Engineer: The target is a GHKL domain protein from Caballeronia.

Target sequence: MPTLRAAALSHSGKQQAQSDAQRDARSVGQLSDNAPGITGIARNHADDRLAQGFSFDDVVAEFRALRASVIRHWLTVPSVDAIARLSELVRFDEAVDQALAESIARYSAGFARVRELFAGILAHDLKTPPGAIATSAQYLLRVENSPAPALRVAANIQRNSARMQRIVKI

Starting minibinder: MRFEFFEFEGLVFFSRDPDSRPYFFDFGEDFFGRLAEQLSEAGSSSMVEAVNRTYSLVKRLRERF

Computed backbone of the complex, before any changes:
């Protein structure tokens, strides 16, 4: 029998990458929903799953498993009115589909914001050290009476720091 | 993208491949409560019972973690 754990155990290491953009998106969504309806809860669920490191597919699979579980129990509930019973299935499917749609839209927007922020942080952090190194090498190349070996080393440093900056731009 | 679904203790679980740990849905009391409330307002009494029963099983399973 498989040991059942929330998927968070397999995905837990990514939660620390939460950004201010992720939190801002959650706050705006909550304000828009004034009342805690099912769509608002679905958006909060998406925010939580993104923060917990769940993949997009994991979120979709949760809603699919929910639907399947509820319907299996529903088939065992007695009913005397076939038309009312079909209407109940339609209403349930519509509610779950709306919650799924809201979760997917919220997750996608949150993921895009996290990607933008992380890419910006990485670009800044990777560009600053090579720039400082290049500046120092340029200073060394202008020092009067420098030995030829020292100038060669400084030129090599300058070339390599410029190469590093080009790699980051790509 | 591919999931294999199976049933355990009245709940459906899913797995990405045969050897992966299965996932189960883990929605909280607020989600199940609001879902049941919305369905009740629409007159869906048998579906409300199914939703409440499903949540009871989720609670029992959660206590085993």
């Amino acid at each position: 029998m498989p040991t059942l754990r929330a998927a968070a155990l397999s995905h837990s290491g990514k939660q620390q990458a939460q950004s201010d953009a992720q939190r801002d998106a959650r706050s705006v969504g909550q304000l828009s929903d004034n009342a805690p309806g099912i769509t608002g809860i679905a958006r909060n669920h998406a925010d939580d799953r993104l923060a917990q490191g769940f993949s997009f597919d994991d979120v979709v699979a949760e809603f699919r498993a929910l639907r399947a579980s509820v319907i299996r129990h529903w088939l065992t509930v007695p009913s005397v009115d076939a038309i009312a019973r079909l209407s109940e299935l339609v209403r349930f499917d519509e509610a779950v589909d709306q919650a799924l749609a809201e979760s997917i839209a919220r997750y996608s927007a949150g993921f895009a914001r996290v990607r933008e922020l992380f890419a910006g942080i990485l670009a800044h952090d990777l560009k600053t050290p090579p720039g400082a190194i290049a500046t120092s090498a340029q200073y060394l190349l202008r020092v009067e009476n420098s030995p030829a070996p020292a100038l060669r080393v400084a030129a090599n440093i300058q070339r390599n720091s410029a190469r590093m900056q080009r790699i980051v731009k790509i | 993208m591919r999931f294999e679904f199976f049933e355990f203790e009245g709940l459906v679980f899913f797995s990405r491949d045969p050897d992966s740990r299965p996932y189960f849905f883990d929605f909280g009391e607020d989600f199940f409560g609001r879902l049941a409330e919305q369905l009740s307002e629409a007159g869906s009494s048998s579906m409300v019972e199914a939703v409440n029963r499903t949540y009871s099983l989720v609670k029992r399973l959660r206590e085993r973690f």

Analyst: The structures and outcomes here are all computed predictions, judged at the binding interface, rather than measurements.

Engineer: The first trial is Y23->I, in a binder loop. What happens?

Analyst: It ranks about the same as the starting design, which stays the running best. Y23 only grazes the target's A7 and D58, whereas isoleucine rests against D58, A61 and E62. Elsewhere, binder F14 gains the target's R64 while binder V12 loses A65. The closer packing brings no net predicted benefit.

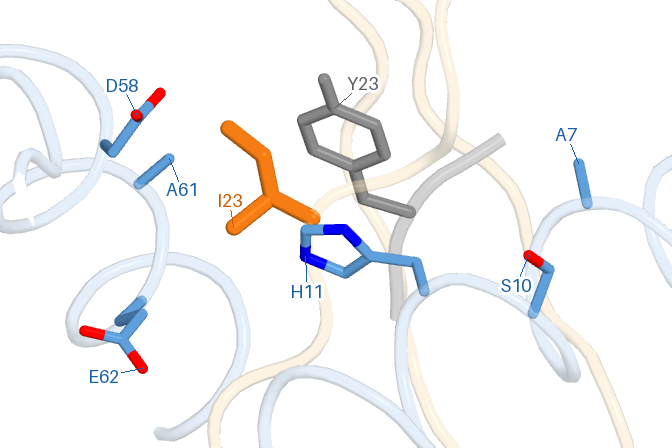
Y23->I near target A7, S10, H11, D58, A61 and E62, with the old side chain gray, the new one orange and target residues blue. Each close-up shows one of several predicted models, with close polar atoms joined by dashes; a bond that most other predictions lack is treated as absent in the text.

Engineer: What about F25->D/R34->F, in that loop and the first helix?

Analyst: The pair is predicted to bind far worse. F25 lies across the target's E62, A65, L66 and S69, but aspartate scarcely reaches E62, whose like charge may repel it. F34 keeps arginine's packing on target I38 and I41 and adds G37, but loses the hydrogen bond to P36's backbone. The binder shifts, and its D26 loses backbone hydrogen bonds to target R49 and E62. Either substitution could contribute.

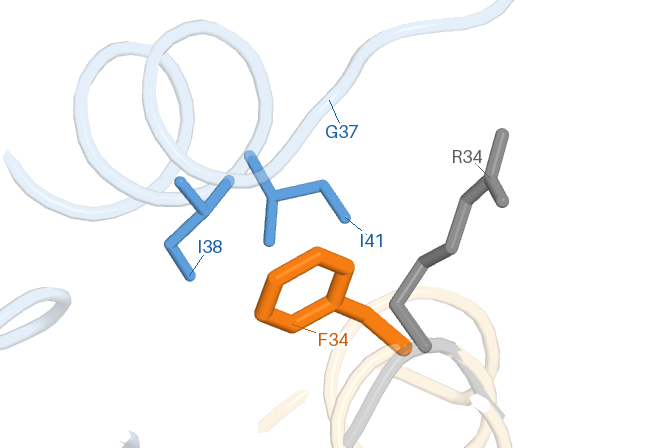
R34->F beside target G37, I38 and I41, with the old binder superimposed on the new pose.

Engineer: How does S44->K do, in the loop between the helices?

Analyst: It is predicted to be tolerated, with no gain. Serine sits against the target's E88, while lysine makes no lasting contact. A nearby opposite charge does not guarantee a salt bridge.

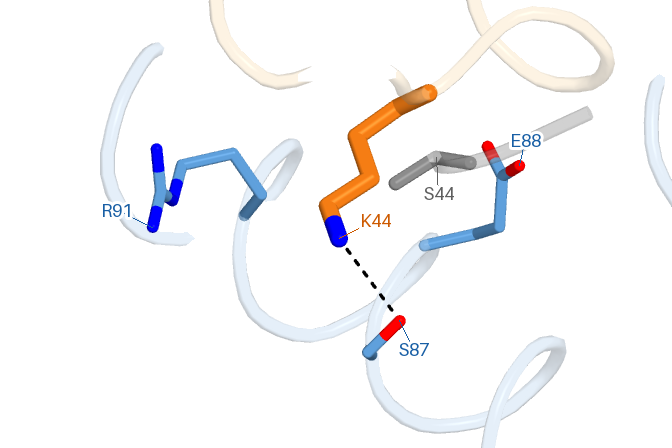
S44->K near target S87, E88 and R91.

Engineer: And F25->K on its own?

Analyst: That ranks worse. Lysine gives up all of the ring's packing and finds no stable partner. The binder moves: its V51 gains target V70, but its F14 loses A65, D26 loses the bond to E62, and R34 loses I38. I infer that the nonpolar surface at target A65 and L66 is poorly served by a charged side chain.

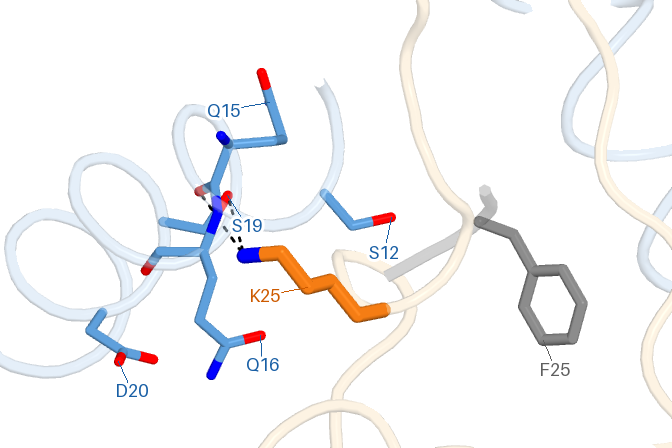
F25->K with target S12, Q15, Q16, S19 and D20, the old binder overlaid on the new pose.

Engineer: What does G10->N/A42->L give?

Analyst: The prediction is essentially unchanged. In the loop between the binder's strands, G10 makes a backbone hydrogen bond to target H73, and asparagine trades this for packing against R72 and H73. In the first helix, L42 keeps alanine's packing and backbone bond with target R91, so its extra bulk finds no new partner.

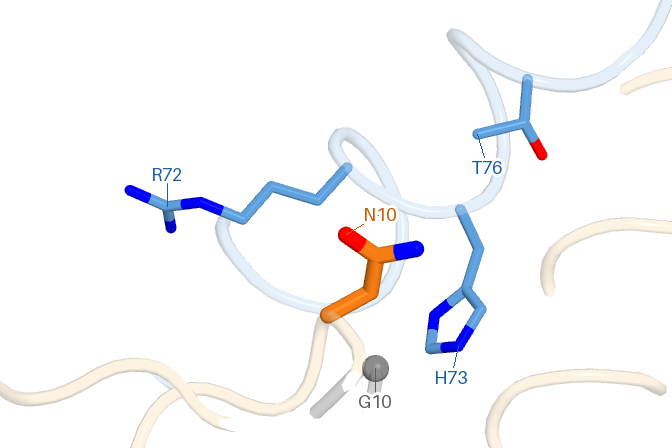
G10->N beside target R72, H73 and T76.

Engineer: How about R16->H, in the loop after the second strand?

Analyst: It comes out level with the running best. Arginine forms a hydrogen bond with target S55 and a salt bridge with D58. The shorter, mostly neutral histidine keeps just a hydrogen bond to D58, in a shifted pose. The salt bridge therefore looks replaceable.

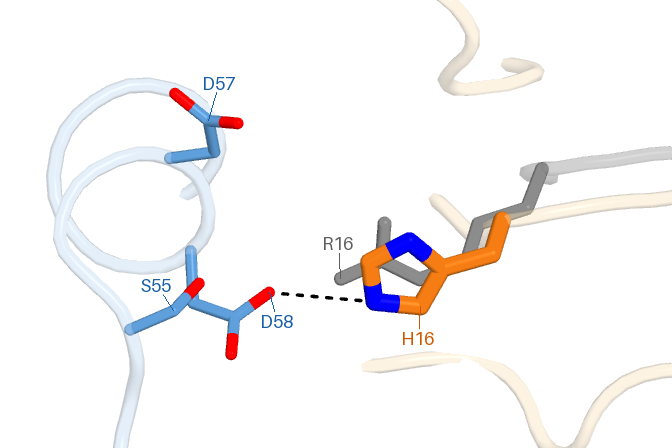
R16->H near target S55, D57 and D58.

Engineer: What happens with G10->I?

Analyst: It comes out far behind in the prediction. The backbone bond to target H73 goes, and isoleucine makes no steady contact. As the binder shifts, its F3 loses target D57 and A61 and its F5 loses R64, though F6 picks up S69 and H73, and F13 picks up A61. The asparagine variant also loses that bond without harm, so the likelier cause is backbone shape: glycine and asparagine suit turns that a beta-branched residue strains.

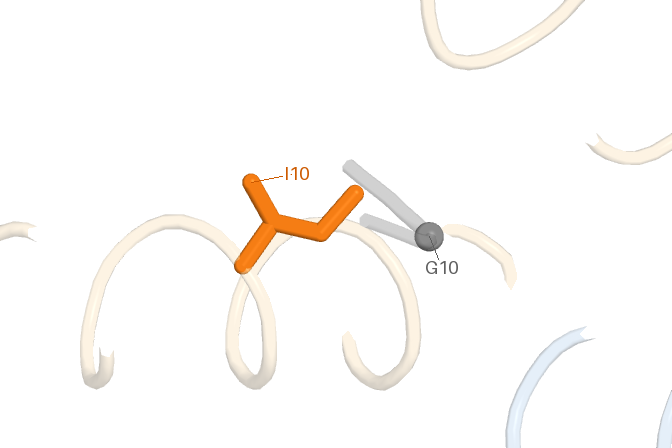
G10->I, with the old binder overlaid on the new pose and no target residue near enough to draw.

Engineer: And F31->L/M47->W, one in each helix?

Analyst: Together they are predicted to be very damaging. F31 reaches into a hydrophobic patch of target I38, I41, F63, L66 and A99, of which leucine retains only I38 and I41. W47 keeps methionine's packing on target W74, E88, L89 and F92 and adds V70 and I71, but loses the backbone bond to E88. The pose changes, and binder D26 and S46 lose backbone bonds to E62 and E88, respectively. One site may be underfilled and the other crowded, but the effects cannot be separated.

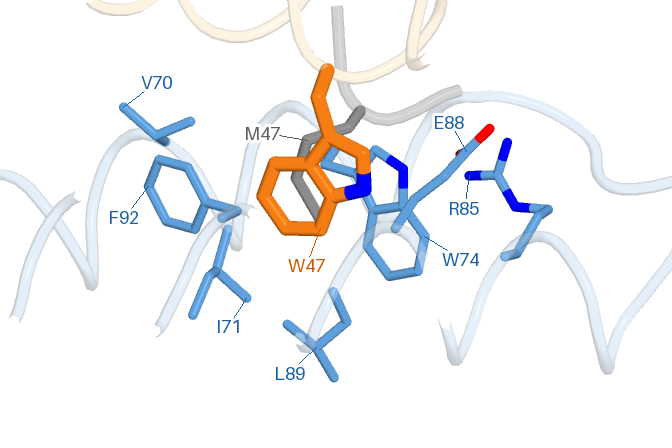
M47->W among target V70, I71, W74, R85, E88, L89 and F92.

Engineer: How does F8->D/V51->Y fare?

Analyst: It ranks far worse. Position 8, on the first strand, has no consistent target contact in either form. In the second helix, V51 brushes target V70 and F92, while tyrosine presses on V70. The binder is displaced, with its D30 losing target I41, F31 losing L66 and L39 losing R91. Tyrosine might wedge the helices away, or aspartate might unsettle the strand.

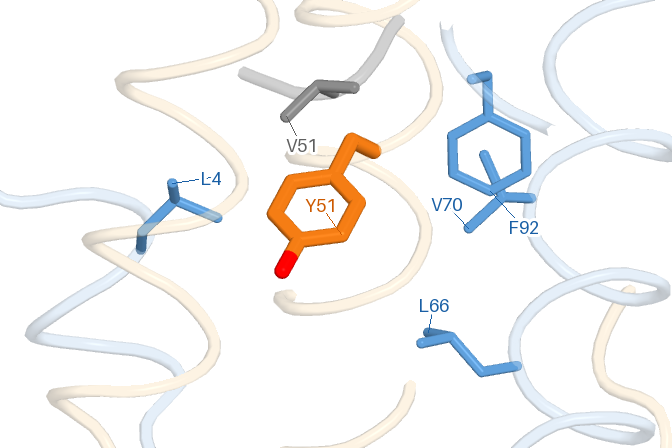
V51->Y near target L4, L66, V70 and F92.

Engineer: What about L11->I/S44->A?

Analyst: This pair is predicted to bind better and becomes the running best, so both substitutions carry forward. The contacts don't explain why: position 11 still only skims target S69 and H73, and A44 rests on E88 as serine does. Isoleucine's preference for strands might steady the binder's second strand, but neither substitution can take the credit alone.

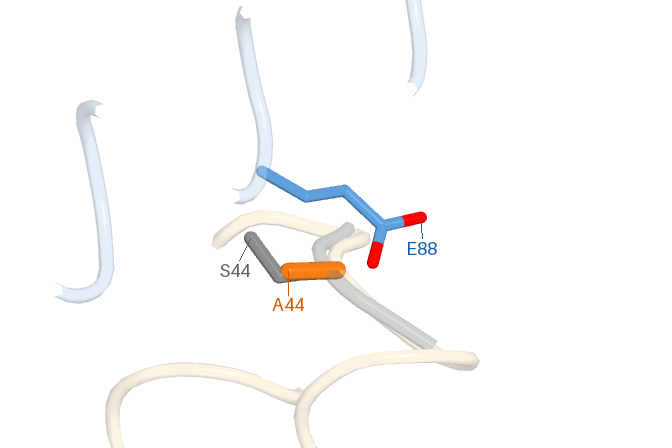
S44->A beside target E88, with the old binder superimposed on the new pose.

Engineer: On that background, what does V12->I do?

Analyst: It ranks on a par with the running best. Like valine, isoleucine packs on the target's A65, A68 and R72 and makes a backbone hydrogen bond to S69. It also packs against S69, so this strand position seems to have room for an extra carbon without needing it.

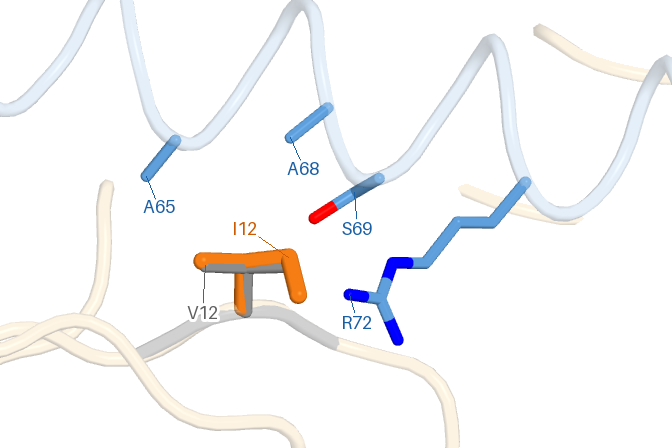
V12->I against target A65, A68, S69 and R72, with the old binder overlaid on the new pose.

Engineer: And G33->V/M47->D, in the two helices?

Analyst: The variant ranks far worse, and the prediction cannot place it on the target with confidence, so no new contacts can be trusted. G33 has no steady target contact to lose, but M47 nestles among target W74, E88, L89 and F92. Aspartate would put a negative charge in a largely hydrophobic site beside an acid. That is a plausible cause, though valine's contribution is unknown.

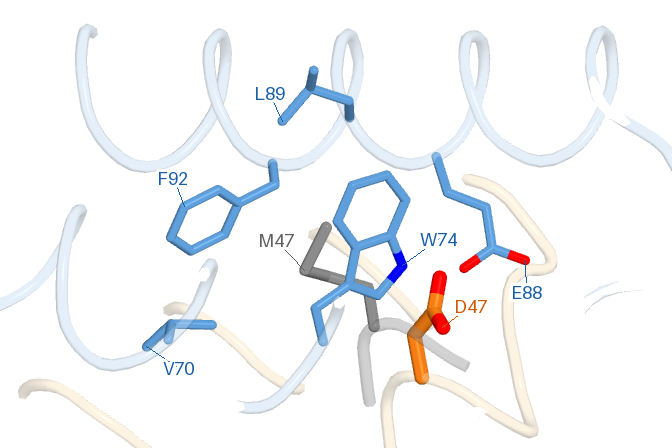
M47->D with target V70, W74, E88, L89 and F92, the variant laid onto the earlier design's pose.

Engineer: What comes of E7->M/S45->A?

Analyst: Both together are predicted to be tolerated, without advantage. On the first strand, methionine leans on target R72 as glutamate does, although binder V12 loses touch with that arginine. Position 45, in the second helix, stays at the fringe of target E88. A negative charge at position 7 appears optional.

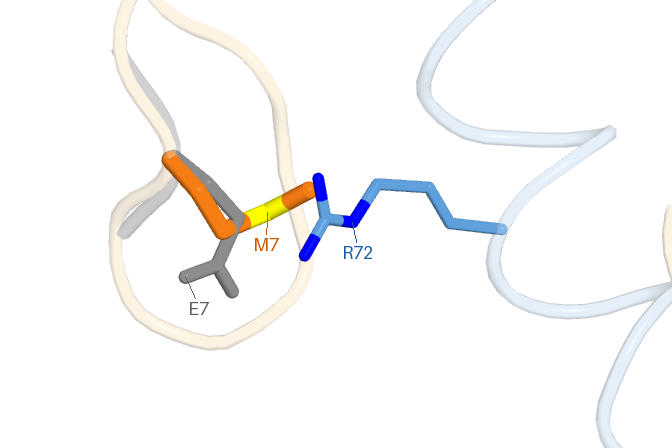
E7->M beside target R72, with the old binder superimposed on the new pose.

Engineer: How does Q38->V do, in the first helix?

Analyst: Its rank hardly moves. Glutamine makes glancing contact with the target's I38, A95 and Q98, and valine is just as loose against R91 and A95. Neither engages firmly here, which may be why swapping polar for nonpolar matters so little.

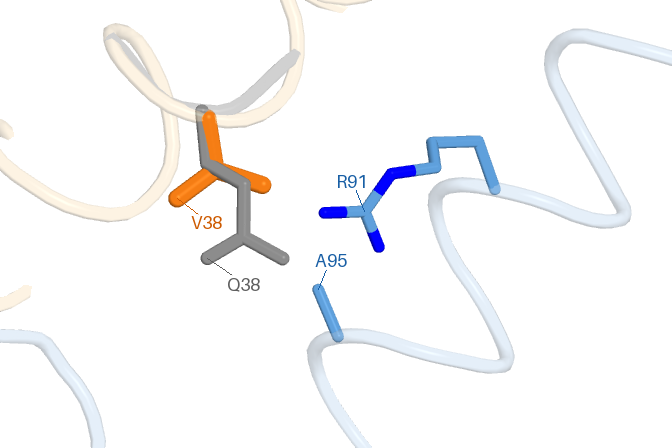
Q38->V near target R91 and A95, with the old binder overlaid on the new pose.

Engineer: And F24->V, in the loop before that helix?

Analyst: It comes out neither ahead nor behind. The ring only grazes target E62, while valine meets S12. Binder F8, R21 and P22 gain contacts with target R5, H11 and A8, respectively, and binder D30 loses I41. Touching more of the target's N-terminal segment yields no net predicted gain.

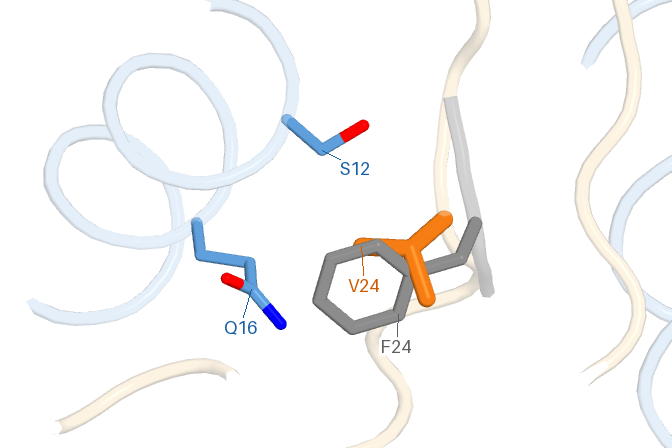
F24->V near target S12 and Q16, with the old binder superimposed on the new pose.

Engineer: What about L39->F/R53->I?

Analyst: Predicted binding is about the same. In the first helix, F39 covers target R91 and F92 just as leucine does. In the second, isoleucine exchanges arginine's hydrogen bond to target T76 for packing on H73. The pose shifts, and binder F31 loses A99, while S46 loses its bond to W74 and its backbone bond to E88. Gains and losses may be cancelling.

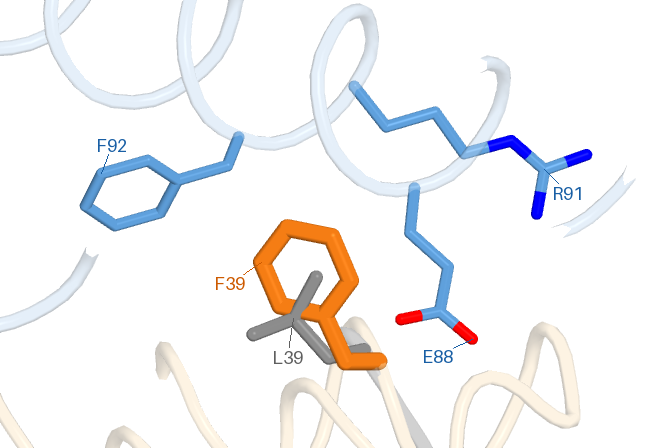
L39->F beside target E88, R91 and F92, with the old binder overlaid on the new pose.

Engineer: What happens with F25->P?

Analyst: It ranks better and is carried forward as the running best. Proline keeps the packing on target A65 and L66 while letting go of E62 and S69. Binder Y23 gains target D58 and R53 gains H73, while D26 loses its bond to E62 and R34 loses I38. Those last two losses also occur with lysine, so they are unlikely to decide the outcome. Unlike lysine or aspartate, proline still covers the nonpolar spot, and it may also stiffen the loop.

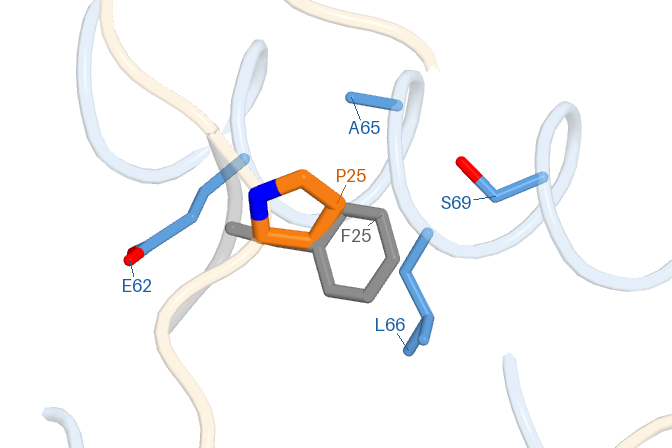
F25->P against target E62, A65, L66 and S69.

Engineer: And F14->Y, on the second strand?

Analyst: The prediction puts it level, so the running best stands. Both rings lie on target A61, E62 and A65, and the hydroxyl adds no hydrogen bond to the target. Binder F5, F6 and F13 gain target A65, R5 and L9, respectively, while Y23 loses D58.

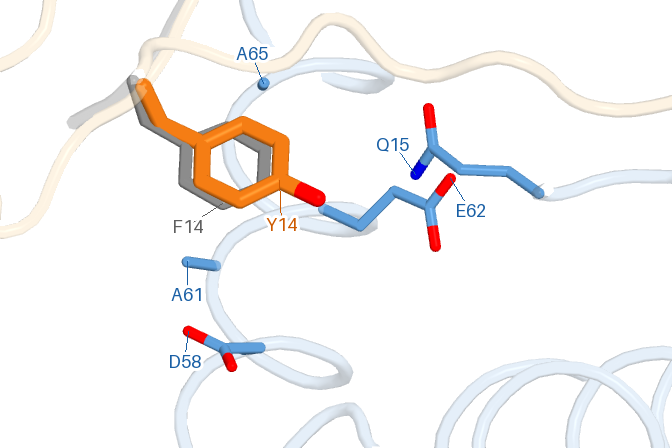
F14->Y near target Q15, D58, A61, E62 and A65, with the old binder superimposed on the new pose.

Engineer: Which design comes out best overall?

Analyst: The one carrying L11->I/F25->P/S44->A. It ranks far better than the start, with a confidently predicted interface.

Final sequence: MRFEFFEFEGIVFFSRDPDSRPYFPDFGEDFFGRLAEQLSEAGASSMVEAVNRTYSLVKRLRERF

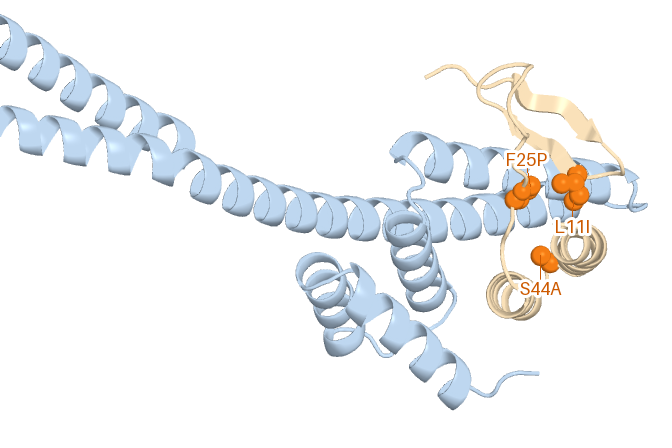
The final complex, with the target pale blue, the binder pale orange and side chains that differ from the start as orange spheres.

Engineer: So what does this target want from a binder?

Analyst: The predictions favor nonpolar coverage of its helices. Binder F27 and F31 cover the patch around target F63 and L66, and L39 and M47 meet the one around F92. On the strand, position 12 accepts valine or isoleucine, and position 14 phenylalanine or tyrosine. At 25, against target A65 and L66, proline does best, phenylalanine next, and charge is disfavored. Backbone bonds from binder V12, D26 and M47 to target S69, R49 and E88 persist in the best design, while the charges at 7 and 16 look replaceable.

The predictions also favor a turn-friendly residue at 10, and I11 together with A44. Avoid isoleucine at 10, and be wary of shrinking F31, putting bulk or charge at 47, or enlarging V51, although those warnings come only from paired substitutions. Extra contacts alone are no sign of better predicted binding.